# Fitting a nanobody to a greasy patch among charges

The site considered here, on bacterial holo-[acyl-carrier-protein] synthase, mixes two kinds of chemistry. Methionine, leucine and aromatic side chains offer oily surface to bury, but they lie among arginines, a lysine and several acids. A binder has to cover the oily parts without stripping water from charges that it cannot pair.

Every structure and outcome below is a model's prediction, presumably a reasonable guess but never a measurement.

Target sequence: MIIGLGTDLCGIERIAGMMARTEGRFEARVFTEAERAYCQARGEPAQHFAARFAAKEAVLKALGAPEGLSWHELEVFHTPEGRPALRLRGAAKEAAERLGVQRLHLTLTHSEGMAVATVIAES

Starting nanobody: QLQLVESGGGLVQAGGSMRLSCAASGTLGYMESGWHRQAPGKQRELVAKIFFGFIHYDDSVKGRFTISRDNTKNTVYLQMNSLKVEDTAVYYCAARRFSGPPVEYWGQGTQVTVSS

Backbone model:
Amino acid sequence: MIIGLGTDLCGIERIAGMMARTEGRFEARVFTEAERAYCQARGEPAQHFAARFAAKEAVLKALGAPEGLSWHELEVFHTPEGRPALRLRGAAKEAAERLGVQRLHLTLTHSEGMAVATVIAES
Amino acid sequence: QLQLVESGGGLVQAGGSMRLSCAASGTLGYMESGWHRQAPGKQRELVAKIFFGFIHYDDSVKGRFTISRDNTKNTVYLQMNSLKVEDTAVYYCAARRFSGPPVEYWGQGTQVTVSS
Repeated sequence: MIIGLGTDLCGIERIAGMMARTEGRFEARVFTEAERAYCQARGEPAQHFAARFAAKEAVLKALGAPEGLSWHELEVFHTPEGRPALRLRGAAKEAAERLGVQRLHLTLTHSEGMAVATVIAES
Repeated sequence: QLQLVESGGGLVQAGGSMRLSCAASGTLGYMESGWHRQAPGKQRELVAKIFFGFIHYDDSVKGRFTISRDNTKNTVYLQMNSLKVEDTAVYYCAARRFSGPPVEYWGQGTQVTVSS
């Protein structure tokens, strides 16, 4: 049973601008250490950060926009098969559990200066 | 729809201080929010903005103005110190989404008049 659906578009240049202006502090505030390590290892880090920003927004929309969460609680990781997935922790995990969410599905893409994420929350 | 209502404007002498408040009708969430101003005969310009706790000030107000945001009250503040006649303007509160289609919310504005 689908409990929620969210999608988000994130401009890659807007992310790159925050990265440059804050000299790395924005990334530390929004993304986990594991997420930052993954994105920085890529040839164009900003598009991967933008995809993860979009993923975090998309999962919040899928969960009904719960307030007061740390975005570190909304972590994008890769499965052993190499696919992107979402891991929730803390208050985000509790919010999902209250809604009866058993599984999250994530897909990411980027093109034409934009990153896109879509999330389905399933019971 | 999110509504923004400014308060705290008025008349103040040069060198004085004033605090503006912007109350949102709902959660500001993870939106970028801040203040713009429009002086008579001029275009609206950014004063200060805040996003995930990161703050940017226009050079003309840096060191004199302080923006802050209280997420529990969904309120954005602008503390204005060492006011100058050149700060006379209508001050607008604004909020916008960082990602997705740009959706901007604007207050009606509050007049700040700095007299010499």

Numbering runs sequentially along each chain and follows no antibody scheme. The nanobody met the target through its three binding loops, CDR1, CDR2 and CDR3. All mutations were in the nanobody, and each mutant was compared with the parent sequence, meaning the best design up to that point.

## 1. F52->L/G53->S/F98->M

In CDR2, F52 lay against target R29, V30, F53 and W71, while G53 grazed R29. In CDR3, F98 rested on target R14, I15, M18 and F53.

This set was predicted to underperform the parent sequence by a wide margin. The mutant could not be placed reliably on the target. Removing two aromatic rings may have cost too much packing, although no single mutation can be blamed.

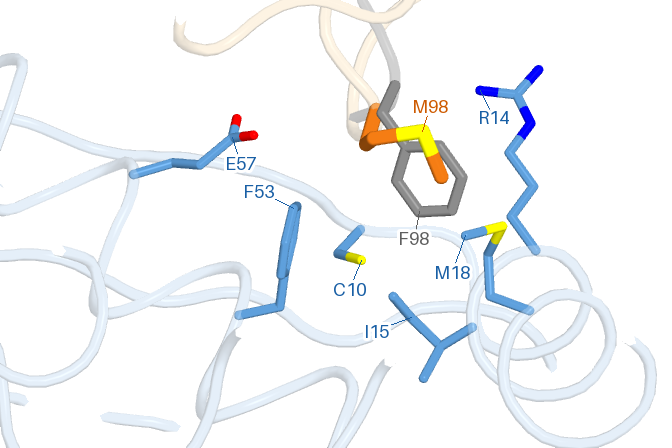
F98->M near target R14, I15, M18 and F53, with the old side chain in gray, the new one in orange and target residues in blue. Dashes in these pictures mark polar contacts in a single prediction; the discussion ignores those that don't recur across predictions.

## 2. S99->K/G100->T

S99 in CDR3 hydrogen-bonded to target D8 and touched C10 and F53. Its neighbor G100 paired backbone to backbone with target L9.

Against the parent sequence, the mutant likely lost heavily on predicted binding. No dependable binding mode emerged. Lysine could in principle pair with an aspartate, but it may have been too long for the space serine occupied.

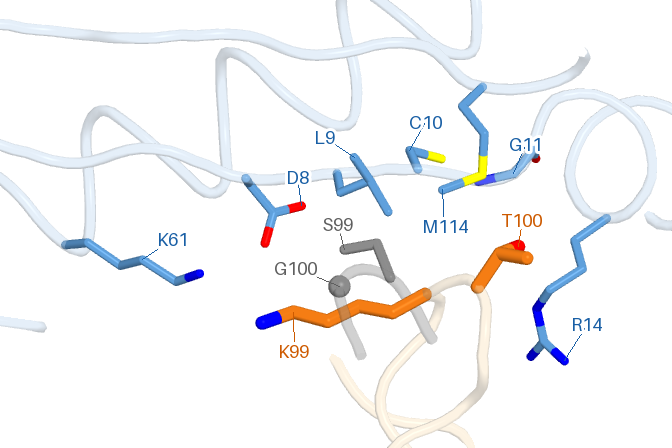
S99->K/G100->T beside target D8, L9, C10 and R14.

## 3. Y30->H/F54->S

Y30 in CDR1 leaned on target L60 and W71 and hydrogen-bonded to the backbone of L69. F54 in CDR2 covered target M18, T22, R25, F26 and R29.

The mutant showed much poorer computed binding, and its position on the target was uncertain. Serine offers little to replace a phenyl ring spread over so much helical surface, which is one plausible cause.

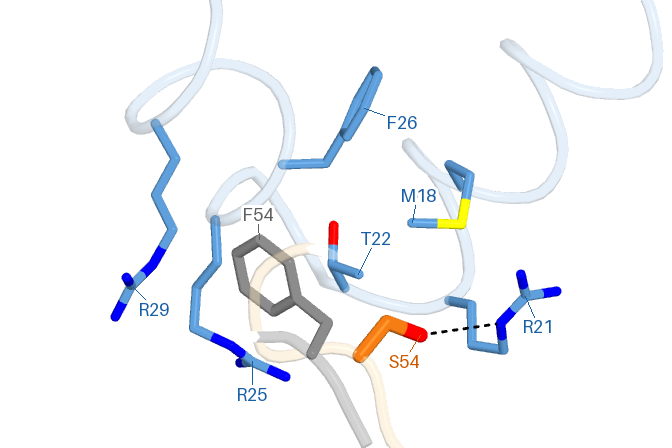
F54->S among target M18, T22, R25, F26 and R29.

## 4. G53->Y/F54->E

These CDR2 neighbors had unequal roles. G53 only brushed target R29, whereas F54 filled the patch around target M18 and F26.

The result was a large loss of predicted affinity, with no trustworthy pose. Despite the nearby arginines, glutamate probably suited the oily patch poorly. Tyrosine may also have crowded the loop.

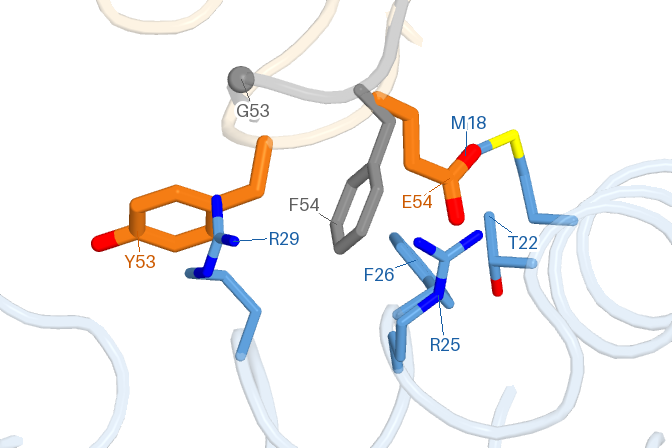
G53->Y/F54->E laid onto the earlier design's pose, near target M18, R25, F26 and R29.

## 5. Y30->M/S99->L/G100->I

Y30 touched target L60 and W71, while S99 and G100 tied CDR3 to the target strand at D8 and L9.

In the prediction, this set fell far short of the parent sequence and gave no convincing complex. Leucine cannot make serine's side-chain hydrogen bond, so greasier residues may have been a poor trade beside the target's aspartate.

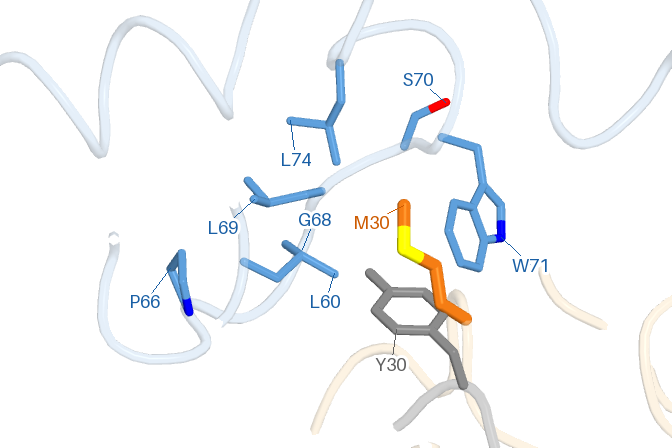
Y30->M near target L60, L69 and W71.

## 6. Y30->F/F51->I/F52->S/S99->V

F51 in CDR2 sat against target M18, F26 and F53. Y30 and F52 both reached target W71, and the hydroxyls of Y30 and S99 were available to bond with target L69 and D8.

Modelled binding likely lost out badly to the parent sequence. There was no reliable pose to inspect, but removing both hydroxyls and two rings probably weakened polar and nonpolar contacts together.

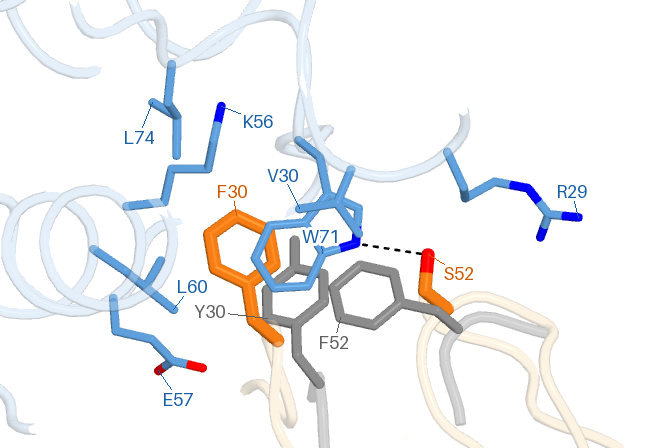
Y30->F/F52->S with target R29, V30, L60 and W71.

## 7. Y30->H/F54->N

Y30 rested on target L60 and W71, and F54 spanned the target surface from M18 to R29.

This mutant showed poorer predicted binding. H30 kept target W71 and hydrogen-bonded to E57, but N54 reached only target M18 and T22. The new bond apparently did not repay the lost packing. Since mutant 3 differed only at position 54, asparagine seemed less damaging there than serine.

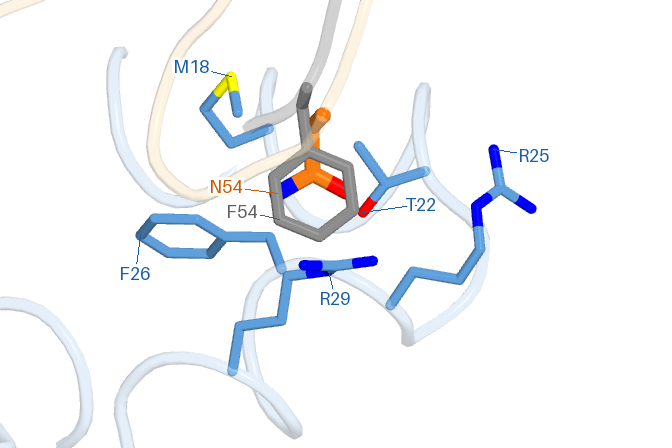
F54->N beside target M18, T22 and F26.

## 8. Y30->W/F52->R/F54->V

Y30 and F52 shared target W71, and F52 and F54 shared target R29.

Predicted affinity dropped sharply, and the nanobody found no well-defined placement. Arginine at position 52 may have been repelled by target R29, while valine probably covered less of the patch that F54 had filled.

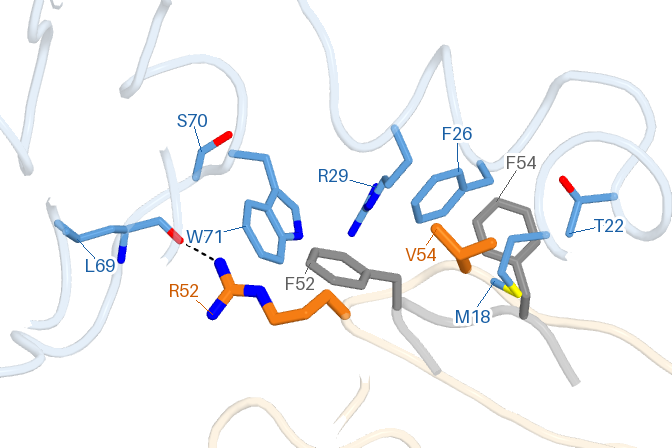
F52->R/F54->V near target M18, F26, R29 and W71.

## 9. F52->L/R97->W

F52 contacted target R29, V30, F53 and W71. R97 in CDR3 merely skimmed target R14, another positive residue.

The pair was predicted to outperform the parent sequence, and both mutations were carried forward. L52 nestled against target F26 and W71 and kept the backbone hydrogen bond to R29. W97 spread over target E57, L60, K61 and A65, while CDR1 gained hydrogen bonds to the backbone of target A65 and P66.

A broad indole can cover both a leucine and the hydrocarbon stems of charged side chains. That may explain the gain, though neither mutation was tested alone.

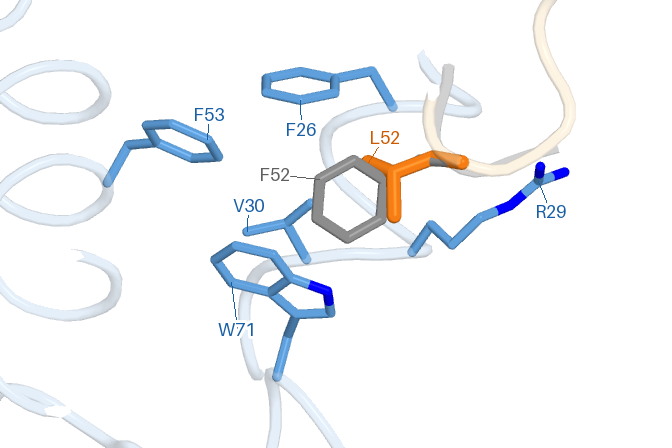
F52->L among target F26, R29, V30, F53 and W71.

## 10. F54->T/S99->T

In the new parent sequence, F54 still covered the patch around target M18 and F26. S99 hydrogen-bonded to target D8 and E57.

The mutant likely lost by a long way on computed binding. T99 kept those bonds and added one to the backbone of target L9, but T54 scarcely reached target M18 and T22, and binder L52 slipped off target W71. The contacts point toward the missing ring, without clearing T99.

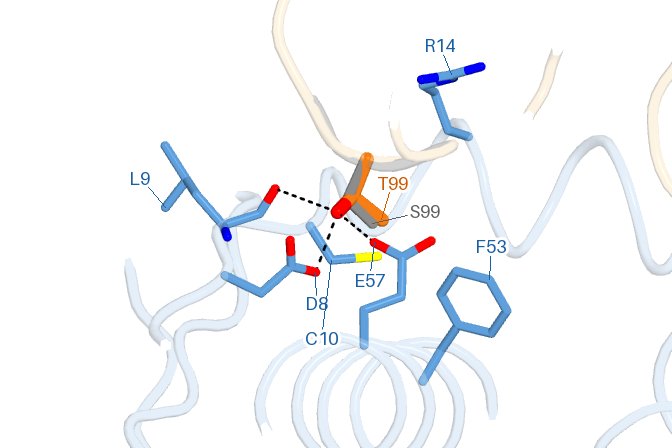
S99->T beside target D8, L9, C10 and E57.

## 11. T27->Y/Y30->M

Both CDR1 residues hydrogen-bonded to the backbone of a target loop, T27 at A65 and Y30 at P66 and L69.

The mutant showed weaker modelled binding. Y27 lay along target A65, P66 and E67, and M30 touched target L60, L69, S70 and W71. Neither kept the hydrogen bonds, and the new packing apparently did not compensate.

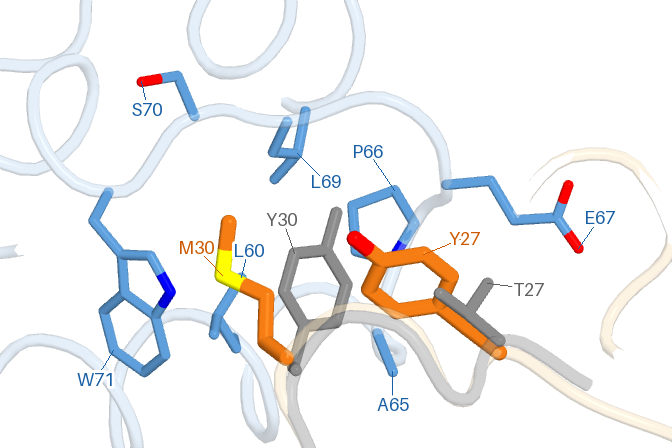
T27->Y/Y30->M with target L60, A65, P66, E67 and W71.

## 12. F51->W/F54->D/W97->E/S99->G

F51 and F54 both touched target M18. W97 covered target E57, L60, K61 and A65, and S99 bonded to target D8 and E57.

Predicted affinity suffered a large loss, leaving no credible pose. Acids replaced two rings that had buried surface, and the one at position 97 may also have been repelled by target E57.

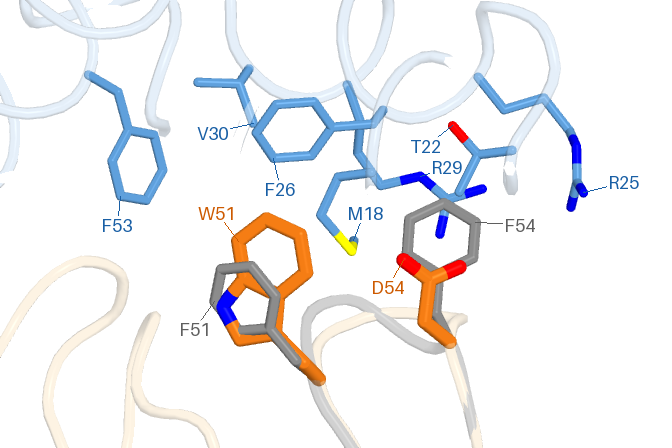
F51->W/F54->D laid onto the earlier design's pose, near target M18, F26, R29 and F53.

## 13. S99->E/G100->D

S99 hydrogen-bonded to the target acids D8 and E57, while G100 lightly touched target R14.

This pair was computed to underperform the parent sequence severely. E99 formed a salt bridge with target K61, and D100 formed one with target R14. However, E99 also brought its negative charge close to target D8. That repulsion, plus the cost of taking carboxylates out of water, probably outweighed the new pairs.

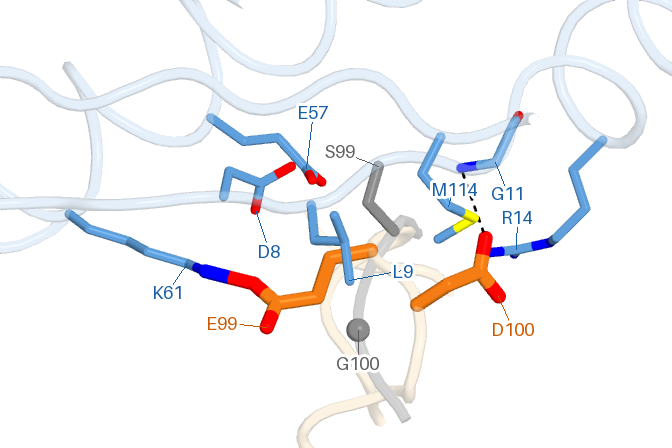
S99->E/G100->D near target D8, R14, E57 and K61.

## 14. T27->A/F51->L/F54->L/F98->Y

T27 held the target loop at A65 and E67. F51, F54 and F98 clustered around target M18.

Against the parent sequence, the mutant likely lost a great deal of predicted binding, and its placement was unresolved. Leucine preserves oiliness and tyrosine preserves the ring, so the result hints that exact shape mattered, though the four effects cannot be separated.

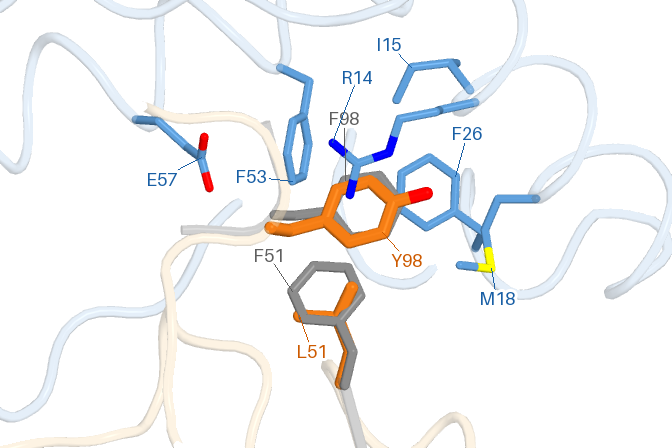
F51->L/F98->Y among target R14, M18, F26 and F53.

## 15. Y30->H/F54->S/R96->G

Y30 gripped the target loop around P66, F54 covered the patch around target F26, and R96 in CDR3 sat near the like charge of target R14.

The mutant showed far poorer predicted binding. H30 retained only target L60 and W71, S54 touched target M18 and bonded to R21, and G96 made no lasting contact. Any relief from repulsion seemed too small to offset the lost packing.

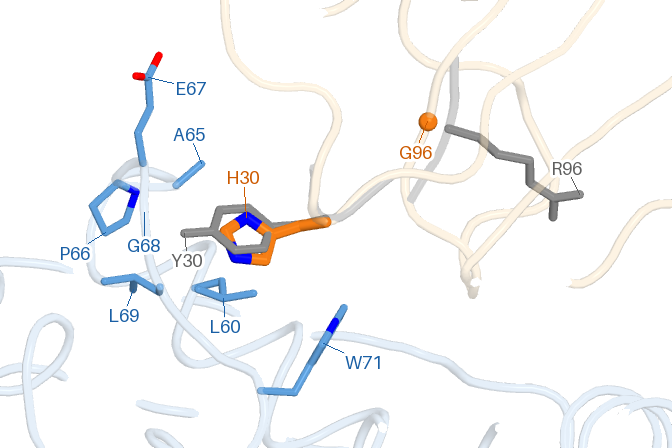
Y30->H/R96->G, with target L60, P66, L69 and W71.

## 16. Y30->H/S33->T/W97->R/G100->Q

Y30 and W97 both lay on target L60 and A65. S33 in CDR1 had no stable partner, and G100 grazed target R14.

The outcome was a loss of predicted affinity. H30 touched only target W71, T33 stayed unengaged, and Q100 paired with the backbone of target L9. R97 left the surface that tryptophan had covered, a likely contributor.

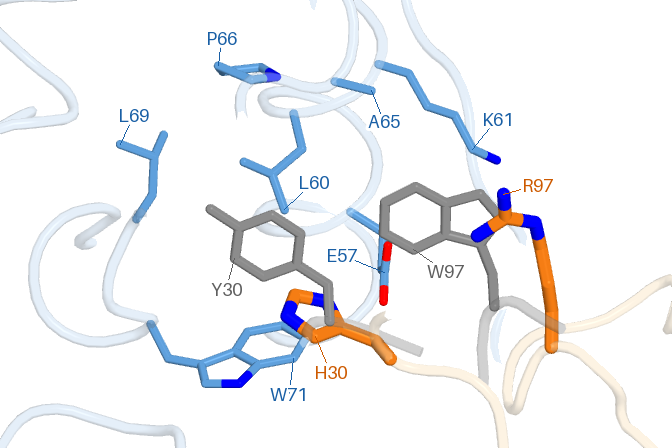
Y30->H/W97->R near target E57, L60, K61 and W71.

## 17. Y30->F/E32->P/G53->E/W97->Y

Y30 bonded to the target backbone at P66 and L69, and W97 rested on the surface around target L60. E32 in CDR1 and G53 made only glancing contact with target R14 and R29, respectively.

This set stood far below the parent sequence in the prediction. E53 gained a salt bridge to target R29, but F30 lost the loop hydrogen bonds and Y97 only skimmed target R14. Tyrosine apparently did not stand in for tryptophan, and proline may have strained CDR1.

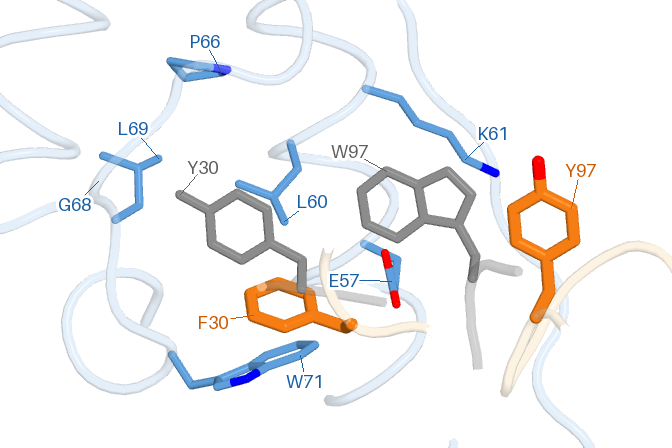
Y30->F/W97->Y beside target E57, L60, K61 and W71.

## 18. G53->E/H56->E/G100->Q

G53 brushed target R29, G100 brushed target R14, and H56 in CDR2 had no consistent contact.

The mutant likely won on predicted binding and became the parent sequence. E53 and E56 formed salt bridges with target R29 and R21, respectively, and Q100 hydrogen-bonded to target D8. Binder F51 gained target F26 and W71, although L52 and F54 gave up some contacts.

The benefit plausibly came from giving underused positions complementary partners while retaining the rings. G53->E and G100->Q had each appeared in a losing mutant, both times alongside the removal of W97.

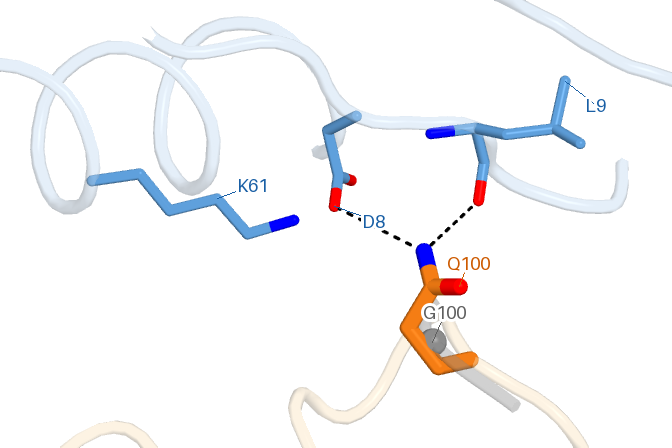
G100->Q near target D8, L9 and K61.

## 19. L28->I/Y30->H/R96->G/P102->R

Y30 packed broadly from target L60 to W71 and bonded to the backbone of P66, G68 and L69. R96 remained near target R14. Neither L28 in CDR1 nor P102 in CDR3 had a steady partner.

This mutant showed better predicted binding, and all four mutations were kept. H30 touched only target L60, while I28, G96 and R102 made no persistent contacts. Binder T27 traded its bond to target A65 for one to E67, F54 regained target R29, and Q100 lost its bond to target D8.

The contacts do not readily explain the gain. Less repulsion from target R14 or a changed loop shape may have helped, but Y30->H/R96->G had not rescued the loss of F54 in mutant 15.

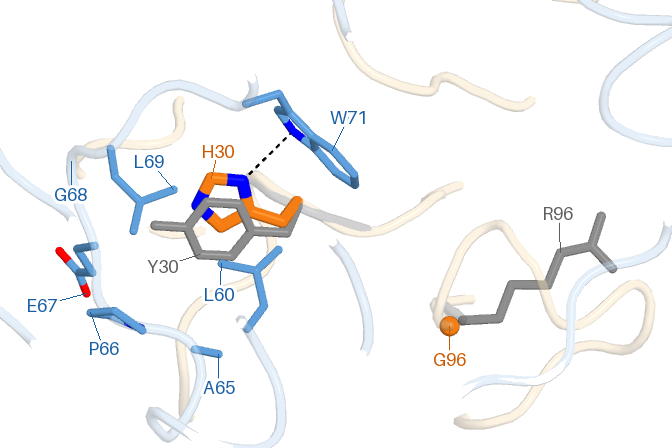
Y30->H/R96->G, with target L60, A65, E67 and W71.

## What this target wants from a binder

Mutant 19 was the best design overall, with a confidently modelled interface and far better predicted binding than the start. It carried L28->I/Y30->H/F52->L/G53->E/H56->E/R96->G/R97->W/G100->Q/P102->R.

Final sequence: QLQLVESGGGLVQAGGSMRLSCAASGTIGHMESGWHRQAPGKQRELVAKIFLEFIEYDDSVKGRFTISRDNTKNTVYLQMNSLKVEDTAVYYCAAGWFSQPRVEYWGQGTQVTVSS

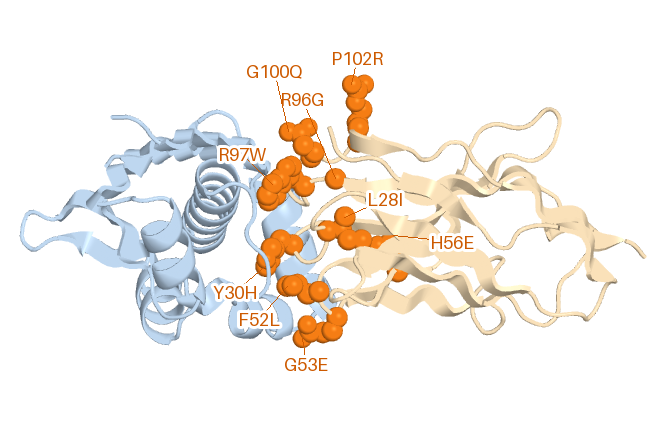
The final complex, with the target in pale blue, the binder in pale orange and side chains that differ from the start as orange spheres.

The predictions favored an aromatic core, with binder F51, F54 and F98 covering the surface around target M18, F26 and F53, and W97 lying over target E57, L60 and K61. Every mutant that replaced one of these rings fared worse, although each carried other mutations too. Positions 30 and 52 were more forgiving, accepting histidine and leucine in suitable combinations.

Around that core, the predictions favored matched polar groups: a small serine at 99 for target D8 and E57, threonine at 27 for target E67, and glutamates at 32 and 53 for target R14 and R29. The salt bridge from E56 to target R21 was less secure, being absent from the final interface.

They argued against shrinking the core rings or swapping them for charges, against bulk at position 99, and against placing an acid beside target D8. New salt bridges accompanied a predicted gain only when the aromatic core stayed intact.